Mutating a minibinder against an Elapinae armadillo repeat protein

The target was an armadillo repeat-containing domain-containing protein from Elapinae, or possibly one domain of it.

Target sequence: MLFEGNERTQVQVLKVLVNLSANPAMAEHLLNSQAPPLLSLFDGYINKDVLLRVLVFATNLTKSMRHDKGSAIHNRYNEDSIFSTLSDSSLYTQKLASLLHHHDAEIKEQVAKLIMQQC

Starting binder sequence: DDMDLEIFEFFLKILQELLEPLREEKKEKEAEADDGDEDGDEENEEEIEFLEEIMEILEKAIKDLTKYLKKKKKKKKKSQ

The two are predicted to dock like this:
Amino acid sequence: MLFEGNERTQVQVLKVLVNLSANPAMAEHLLNSQAPPLLSLFDGYINKDVLLRVLVFATNLTKSMRHDKGSAIHNRYNEDSIFSTLSDSSLYTQKLASLLHHHDAEIKEQVAKLIMQQC
Amino acid sequence: DDMDLEIFEFFLKILQELLEPLREEKKEKEAEADDGDEDGDEENEEEIEFLEEIMEILEKAIKDLTKYLKKKKKKKKKSQ
């Protein structure tokens, strides 16, 4: 493949987001950001490399959510924020439950980690 | 296909918004380097280089994603 395809660009963008989500200050900004269609990426038909990275992205952000419960939460109560999507969304819970049945072992393992973090 | 474009438009906006805090932090570190002694300057230079590396990564991702989205919108408009 001599040119960046649809999946390659998506993967590279998600790799940057994953790296940023591991940094607490950047994770805080990301959680406050608006991404209403985020859950469209939590689909078993999505390319594995894209899906795995969006799951790692969510894992990193969920880890940051558990450490950051201060007054900044008021800015994150926007229903379309990434924080709201990952913390209090029945659709997100349904997506994760569905992905536990994914055919790929790496995907299932990452989803299991995410579900354990919700508890 | 249309769903991929939508979320990545929001990712583009998010990446662009991250540049502002990084730019401000770099300016702050550059001002401190002008005041410091040689030992302080070395540490600030490393921090400035780190910030520049992150900013370059973000700027490249923004550029590539902008080009990608522009190309995808062109194909969608043509097929309509």
């Amino acid at each position: 493949m001599l040119f960046e395809g649809n999946e390659r660009t998506q993967v590279q963008v998600l790799k940057v987001l994953v790296n940023l989500s591991a940094n607490p200050a950047m994770a805080e900004h990301l959680l406050n950001s608006q991404a209403p269609p985020l859950l469209s990426l939590f689909d078993g038909y999505i390319n594995k490399d894209v899906l795995l990275r969006v799951l790692v992205f969510a894992t990193n952000l969920t880890k940051s959510m558990r450490h950051d419960k201060g007054s900044a939460i008021h800015n994150r109560y926007n229903e379309d924020s990434i924080f709201s999507t990952l913390s209090d969304s029945s659709l997100y819970t349904q997506k994760l439950a569905s992905l536990l049945h994914h055919h790929d072992a790496e995907i299932k393992e990452q989803v299991a980690k995410l579900i354990m973090q919700q508890c | 296909d249309d769903m991929d474009l939508e979320i990545f438009e929001f990712f583009l906006k998010i990446l662009q918004e991250l540049l502002e805090p990084l730019r401000e932090e770099k300016k702050e570190k550059e001002a401190e380097a002008d005041d410091g002694d040689e030992d302080g300057d070395e540490e600030n230079e490393e921090e400035i280089e780190f910030l520049e590396e992150i900013m370059e990564i973000l700027e490249k991702a923004i550029k590539d994603l902008t080009k990608y989205l522009k190309k995808k919108k062109k194909k969608k408009k043509k097929s309509q």

All structures and effects on binding described here were computed, not measured.

Design 1 mutated the starting binder, the first template, with Glu6 to Asp, Phe8 to Leu and Leu58 to Phe. The resulting complex was likely far looser. No reliable pose emerged. Binder Phe8 had rested on target Gln10, Val13 and Leu14, and binder Glu6 on target Pro37, so shortening both may have left gaps.

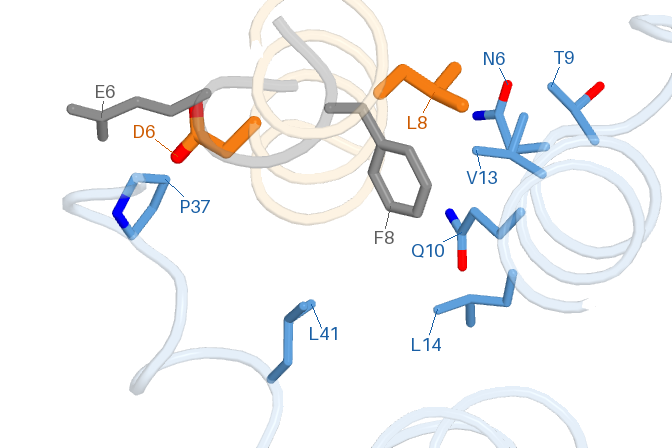
Phe8 to Leu and Glu6 to Asp (old side chains gray, new orange), with target Gln10, Val13, Leu14 and Pro37 in blue. Dashes in these pictures mark polar contacts in a single prediction; the discussion ignores those that don't recur across predictions.

In design 2, binding with Phe10 to Asn, Glu17 to Leu and Tyr68 to His was predicted to worsen sharply. The binder could not be placed with confidence. Its Phe10 had covered target Ala35, Pro36 and Pro37, a nonpolar loop that a small amide would probably cover poorly.

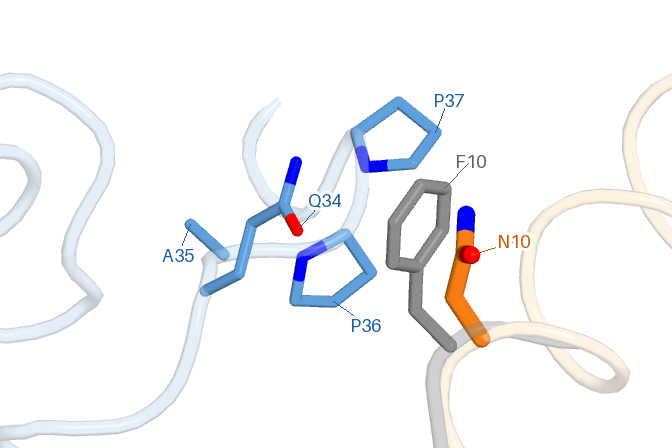
Phe10 to Asn beside target Ala35, Pro36 and Pro37.

Design 3, bearing Glu17 to Gln, Glu30 to Lys and Tyr68 to Gln, was modelled to engage the target less tightly than the template. Binder Gln17 gained a hydrogen bond to the backbone of target Gln34, but binder Gln68 only grazed target Asn6 and Thr9, where the tyrosine had packed. The pose shifted, and losing the ring may have outweighed the new bond.

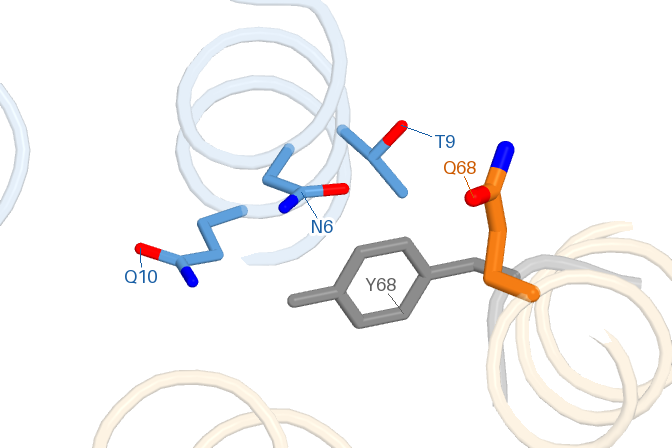
Tyr68 to Gln near target Asn6, Thr9 and Gln10.

With Phe8 to Tyr, Leu58 to Asn and Leu65 to Ile in place, design 4 was expected to bind worse. In a shifted pose, binder Tyr8 left target Val13 and Leu14 and hydrogen-bonded to the backbone of target Asn6, perhaps because its hydroxyl needed a polar partner. Binder Ile65 still met target Val13, while binder Asn58 made no lasting contact.

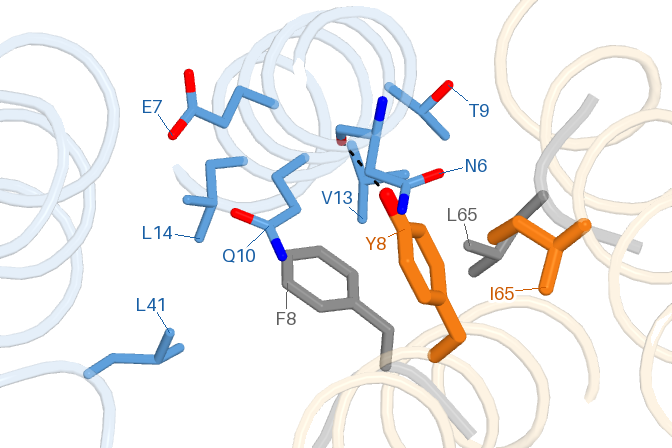
Phe8 to Tyr and Leu65 to Ile with target Asn6, Gln10, Val13 and Leu14.

Under Asp4 to Asn, Glu30 to Lys and Asp35 to Lys in design 5, predicted affinity went up. Binder Asp4 had brushed target Gln10, and Asn4 also brushed target Ser40, Leu41 and Ile46. Binder Leu15 gained packing on target Leu17. Neither lysine held a target contact, though all three mutations made this acidic binder less negative. None could be credited alone, and all passed into the new template.

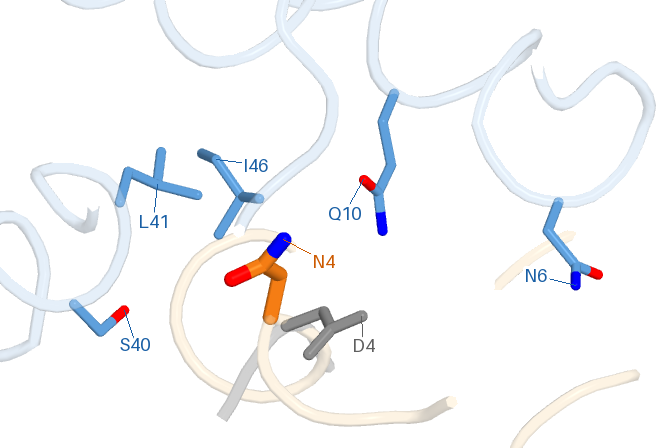
Asp4 to Asn among target Gln10, Ser40, Leu41 and Ile46.

In design 6, the computed effect of Asp1 to Met was neutral. Binder Asp1 had only skimmed target Asn6, and methionine found no steady partner, suggesting that this end of the chain contributed little. The template kept Asp1.

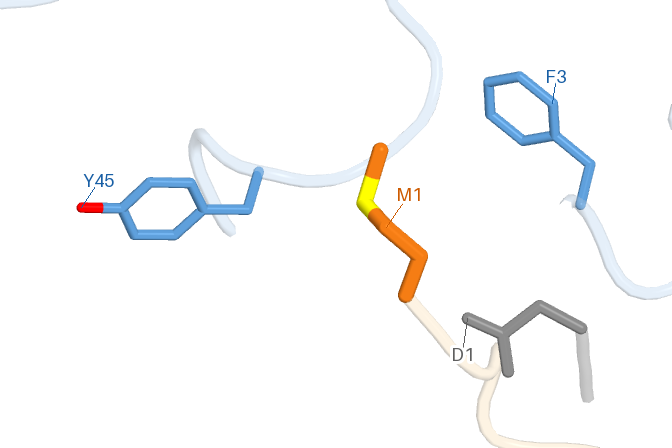
Asp1 to Met with target Phe3 and Tyr45, the old binder laid onto the new pose.

Design 7 carried Leu65 to Asn, and its complex was likely far looser than the template's. Leucine, on the binder's second helix, had packed against target Val13, and the variant had no dependable pose. This single mutation suggested that the small hydrophobic contact, or the leucine's support of the fold, mattered greatly.

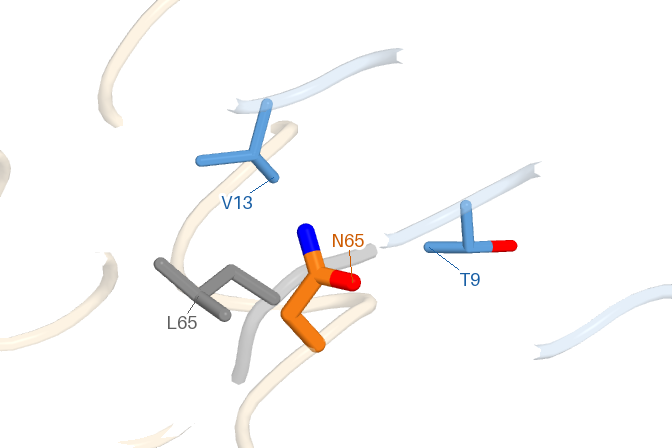
Leu65 to Asn facing target Thr9 and Val13.

In design 8, modelled binding with Phe8 to Gln, Phe11 to Leu and Asp64 to Arg worsened. Binder Gln8 retained only target Gln10, and binder Leu11 lost the phenylalanine's reach to target Leu17, Leu38 and Leu41. As the pose moved, binder position 64 traded its hydrogen bond to target Gln12 for one to the backbone of target Phe3, which apparently did not repay the lost hydrophobic burial.

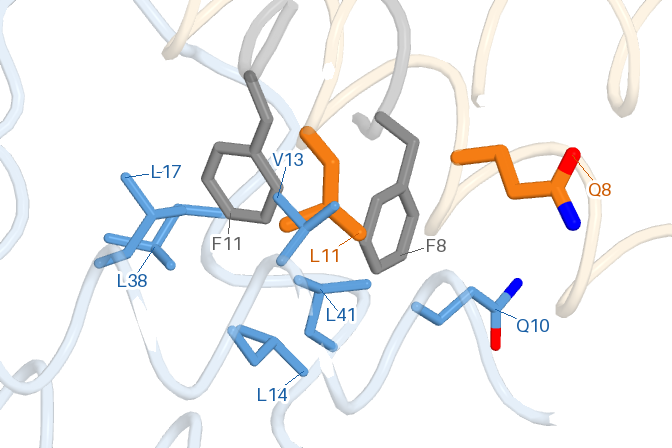
Phe11 to Leu and Phe8 to Gln with target Gln10, Leu17, Leu38 and Leu41.

Design 9, bearing Asp1 to Ser, Glu6 to Tyr and Ile14 to Phe, was predicted to engage far less tightly. No trustworthy pose was found. Binder Glu6 had lain against target Pro37 and binder Ile14 against target Ser33, so the two new rings may have crowded that loop.

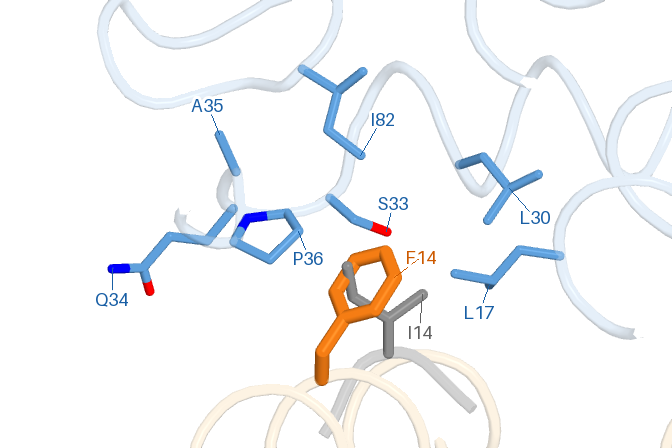
Ile14 to Phe near target Leu17, Leu30, Ser33 and Ile82.

With Ile14 to Leu alone, design 10 was expected to bind much worse. The side chain moved from target Ser33 to target Leu17, Leu30 and Ile82, seemingly good hydrophobic partners. However, binder Ile7 lost target Pro37 and Leu38, and binder Phe8 lost target Val13. A change in branching alone seemed enough to disturb packing along the helix.

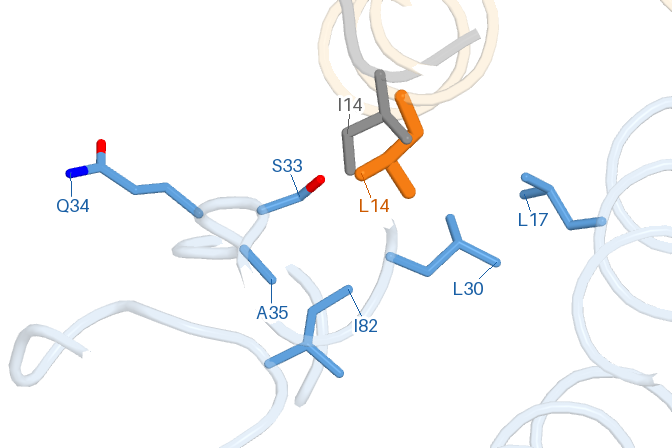
Ile14 to Leu among target Leu17, Leu30, Ser33 and Ile82.

Under Glu6 to Met, Phe11 to Leu and Leu65 to Met in design 11, computed affinity went down. Binder Leu11 again settled on target Gln10, Val13 and Leu14. Binder position 6 moved from target Pro37 to Ser40, and position 65 from target Val13 to Phe3. All three new residues were hydrophobic, so the shifted pose pointed to a problem of shape.

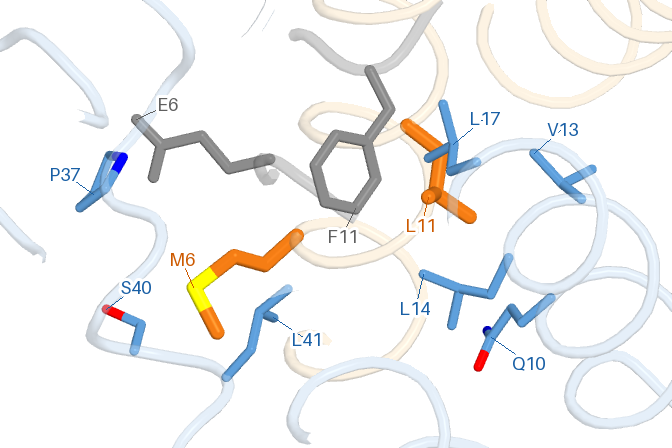
Phe11 to Leu and Glu6 to Met with target Val13, Leu14, Pro37 and Ser40.

In design 12, the predicted effect of Asp64 to Leu was favorable. Aspartate had hydrogen-bonded to target Gln12, whereas leucine packed against target Thr9 and Gln12, probably covering their carbon atoms without the cost of stripping water from a charge. Binder Ile57 gained target Leu2 and Phe3, and binder Lys60 also reached that Phe3. The first helix gave up some contacts, including that of binder Phe11 with target Val13. This design became the template.

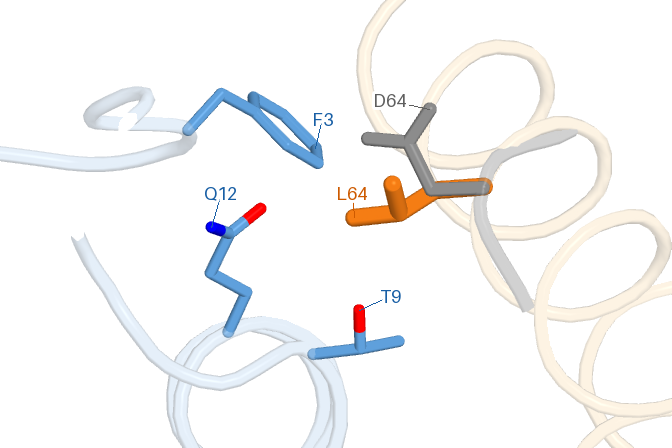
Asp64 to Leu beside target Phe3, Thr9 and Gln12.

Design 13 carried Leu22 to Glu, and its complex was likely far looser. Both side chains only brushed target Met26, so the local contacts did not explain the result. Farther away, binder Ile57 and Lys60 lost their hold on the target's N-terminus, possibly because the new charge disturbed how the binder's helices sat together.

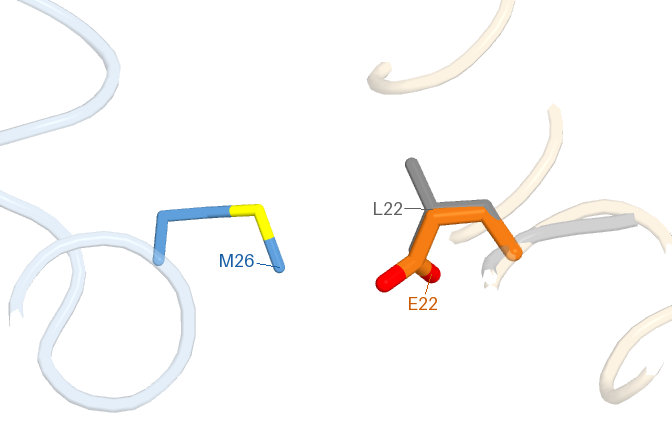
Leu22 to Glu near target Met26.

In design 14, binding with Glu6 to Asp, Phe10 to Met and Phe11 to Asp was computed to worsen greatly. No reliable pose remained. Binder Phe11 had sat among target Leu14, Leu17, Leu38 and Leu41, where burying a carboxylate would probably be costly, though the other two mutations may also have loosened the grip on target Pro37.

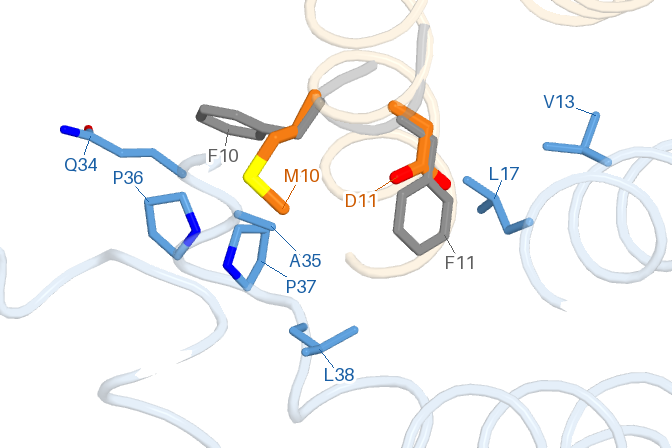
Phe11 to Asp and Phe10 to Met laid onto the earlier design's pose, with target Leu17, Pro36, Pro37 and Leu38.

Design 15, bearing Phe8 to Leu, Phe11 to Leu and Lys75 to Ala, was modelled to engage far less tightly than the template. Binder Leu8 slid toward target Asn6 and Thr9, and binder Leu11 lost three of the four target leucines. Binder position 75 had no steady contact before or after, making the missing rings the likelier cause.

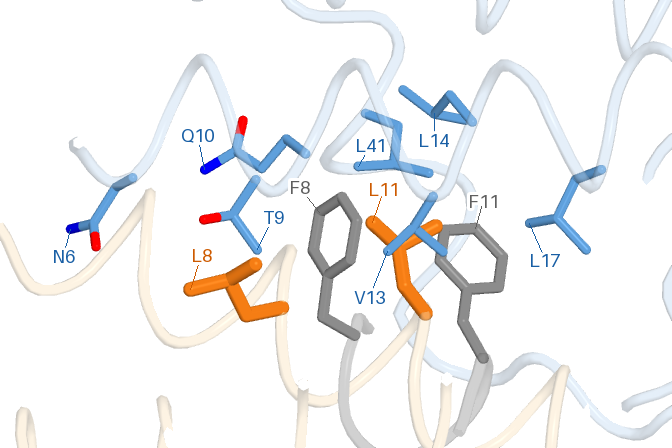
Phe11 to Leu and Phe8 to Leu with target Asn6, Thr9, Leu14, Leu17 and Leu41.

With Leu58 to Val, Leu64 to Met and Tyr68 to Glu in place, design 16 was expected to bind worse. Binder Val58 packed against target Leu20, and binder Met64 kept the leucine's partners. Binder Tyr68 had lain on target Thr9 and Gln10, hydrogen-bonding to the latter, whereas glutamate scarcely reached Thr9. That loss may have let the pose shift.

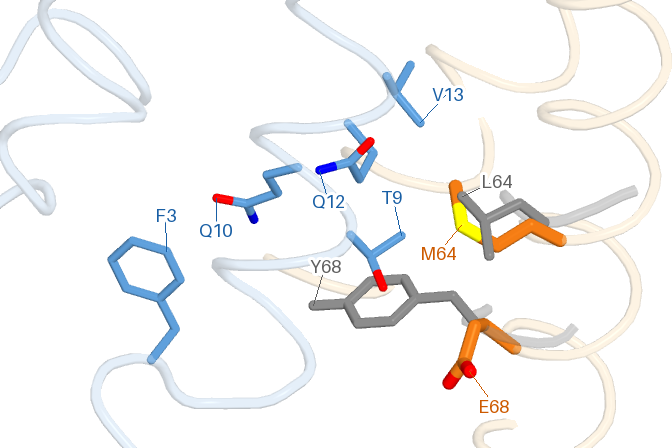
Leu64 to Met and Tyr68 to Glu facing target Thr9, Gln10 and Gln12.

Under Phe8 to Met, Glu45 to Lys and Leu64 to Met in design 17, predicted affinity fell steeply. Binder position 8 exchanged target Leu14 for Thr9, binder Met64 added target Phe3, and binder Lys45 stayed off the interface. Flexible methionines may have fitted less snugly, but these modest contact changes did not explain the size of the drop.

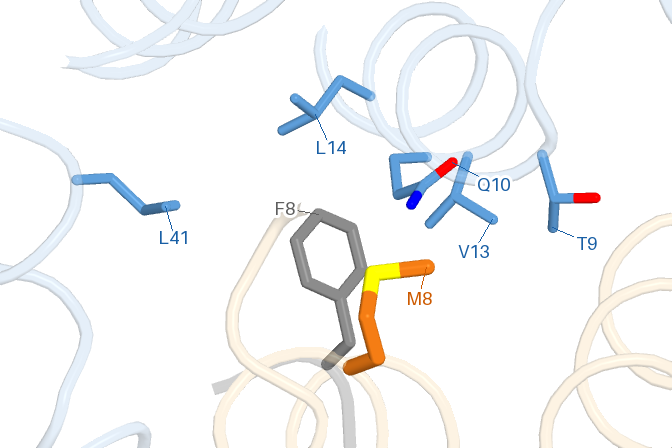
Phe8 to Met against target Thr9, Gln10, Val13 and Leu14.

In design 18, the modelled effect of Asp1 to Asn, Phe11 to Leu and Ile14 to Ser was strongly detrimental. The binder had no convincing placement. Shrinking its residues 11 and 14, a helical turn apart, probably weakened packing on the target's leucine cluster and Ser33 together.

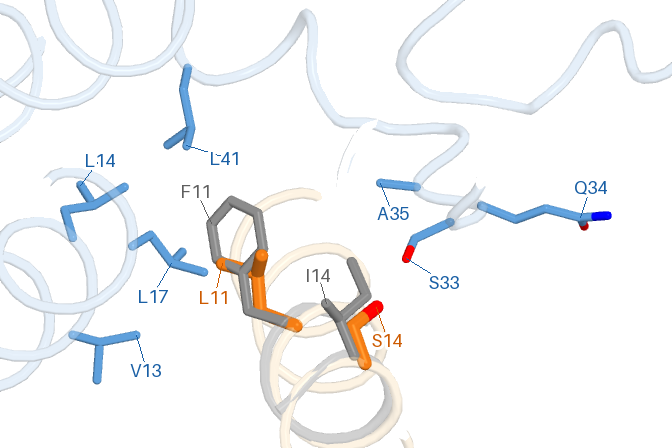
Phe11 to Leu and Ile14 to Ser laid onto the earlier design's pose, with target Leu14, Leu17, Ser33 and Leu41.

Design 19 combined Phe11 to Leu, Ala61 to Glu and Leu64 to Glu, and its complex was likely looser than the template's. Both glutamates hydrogen-bonded to target Gln12, but their positions lost packing on target Phe3 and Thr9. Binder Leu11 once more sat on target Gln10, Val13 and Leu14 in a shifted pose. The new polar bonds apparently could not replace the lost packing.

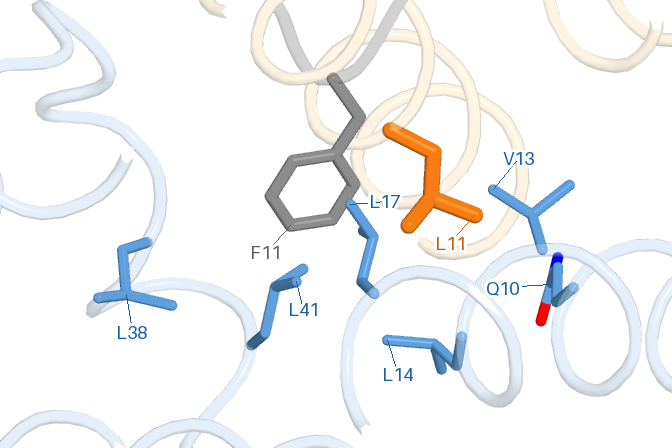
Phe11 to Leu with target Gln10, Val13, Leu14, Leu17, Leu38 and Leu41.

The best binder overall was design 12, which carried Asp4 to Asn, Glu30 to Lys, Asp35 to Lys and Asp64 to Leu. It was predicted to bind far better than the starting binder, through a confidently modelled interface.

Final binder sequence: DDMNLEIFEFFLKILQELLEPLREEKKEKKAEADKGDEDGDEENEEEIEFLEEIMEILEKAIKLLTKYLKKKKKKKKKSQ

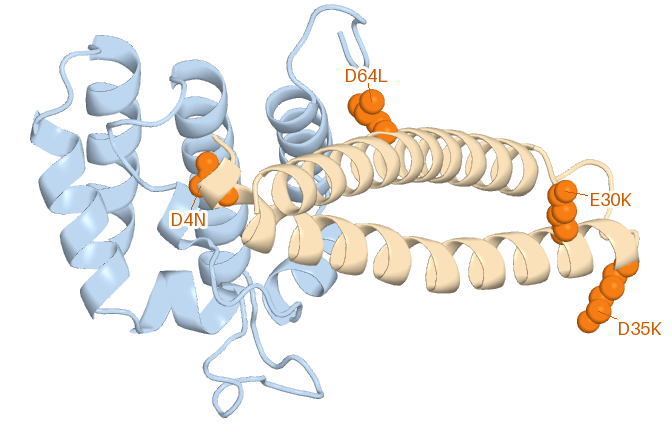
The whole final complex, with the target pale blue, the binder pale orange and the side chains that differ from the start as orange spheres.

The predictions favored an aromatic face on the binder's first helix: Phe8 on target Gln10, Val13 and Leu14, Phe10 on the target's Ala35 to Pro37 loop, and Phe11 among target Leu14, Leu17, Leu38 and Leu41, with binder Ile7 alongside. Every design that replaced one of these rings fared worse, although always in the company of other mutations. Single mutations favored isoleucine over leucine at binder position 14, and leucine over glutamate at 22.

On the binder's second helix, the predictions favored Leu64 on target Thr9 and Gln12, Leu65 on target Val13 and, less directly, Tyr68 on target Thr9 and Gln10. Binder Ile57, Lys60 and Ala61 covered target Phe3. Binder Asn4, Lys30 and Lys35 were favored as a group. The changes to avoid were shrinking the aromatic anchors, putting polar side chains at binder positions 22 or 65, and giving up hydrophobic packing for a hydrogen bond.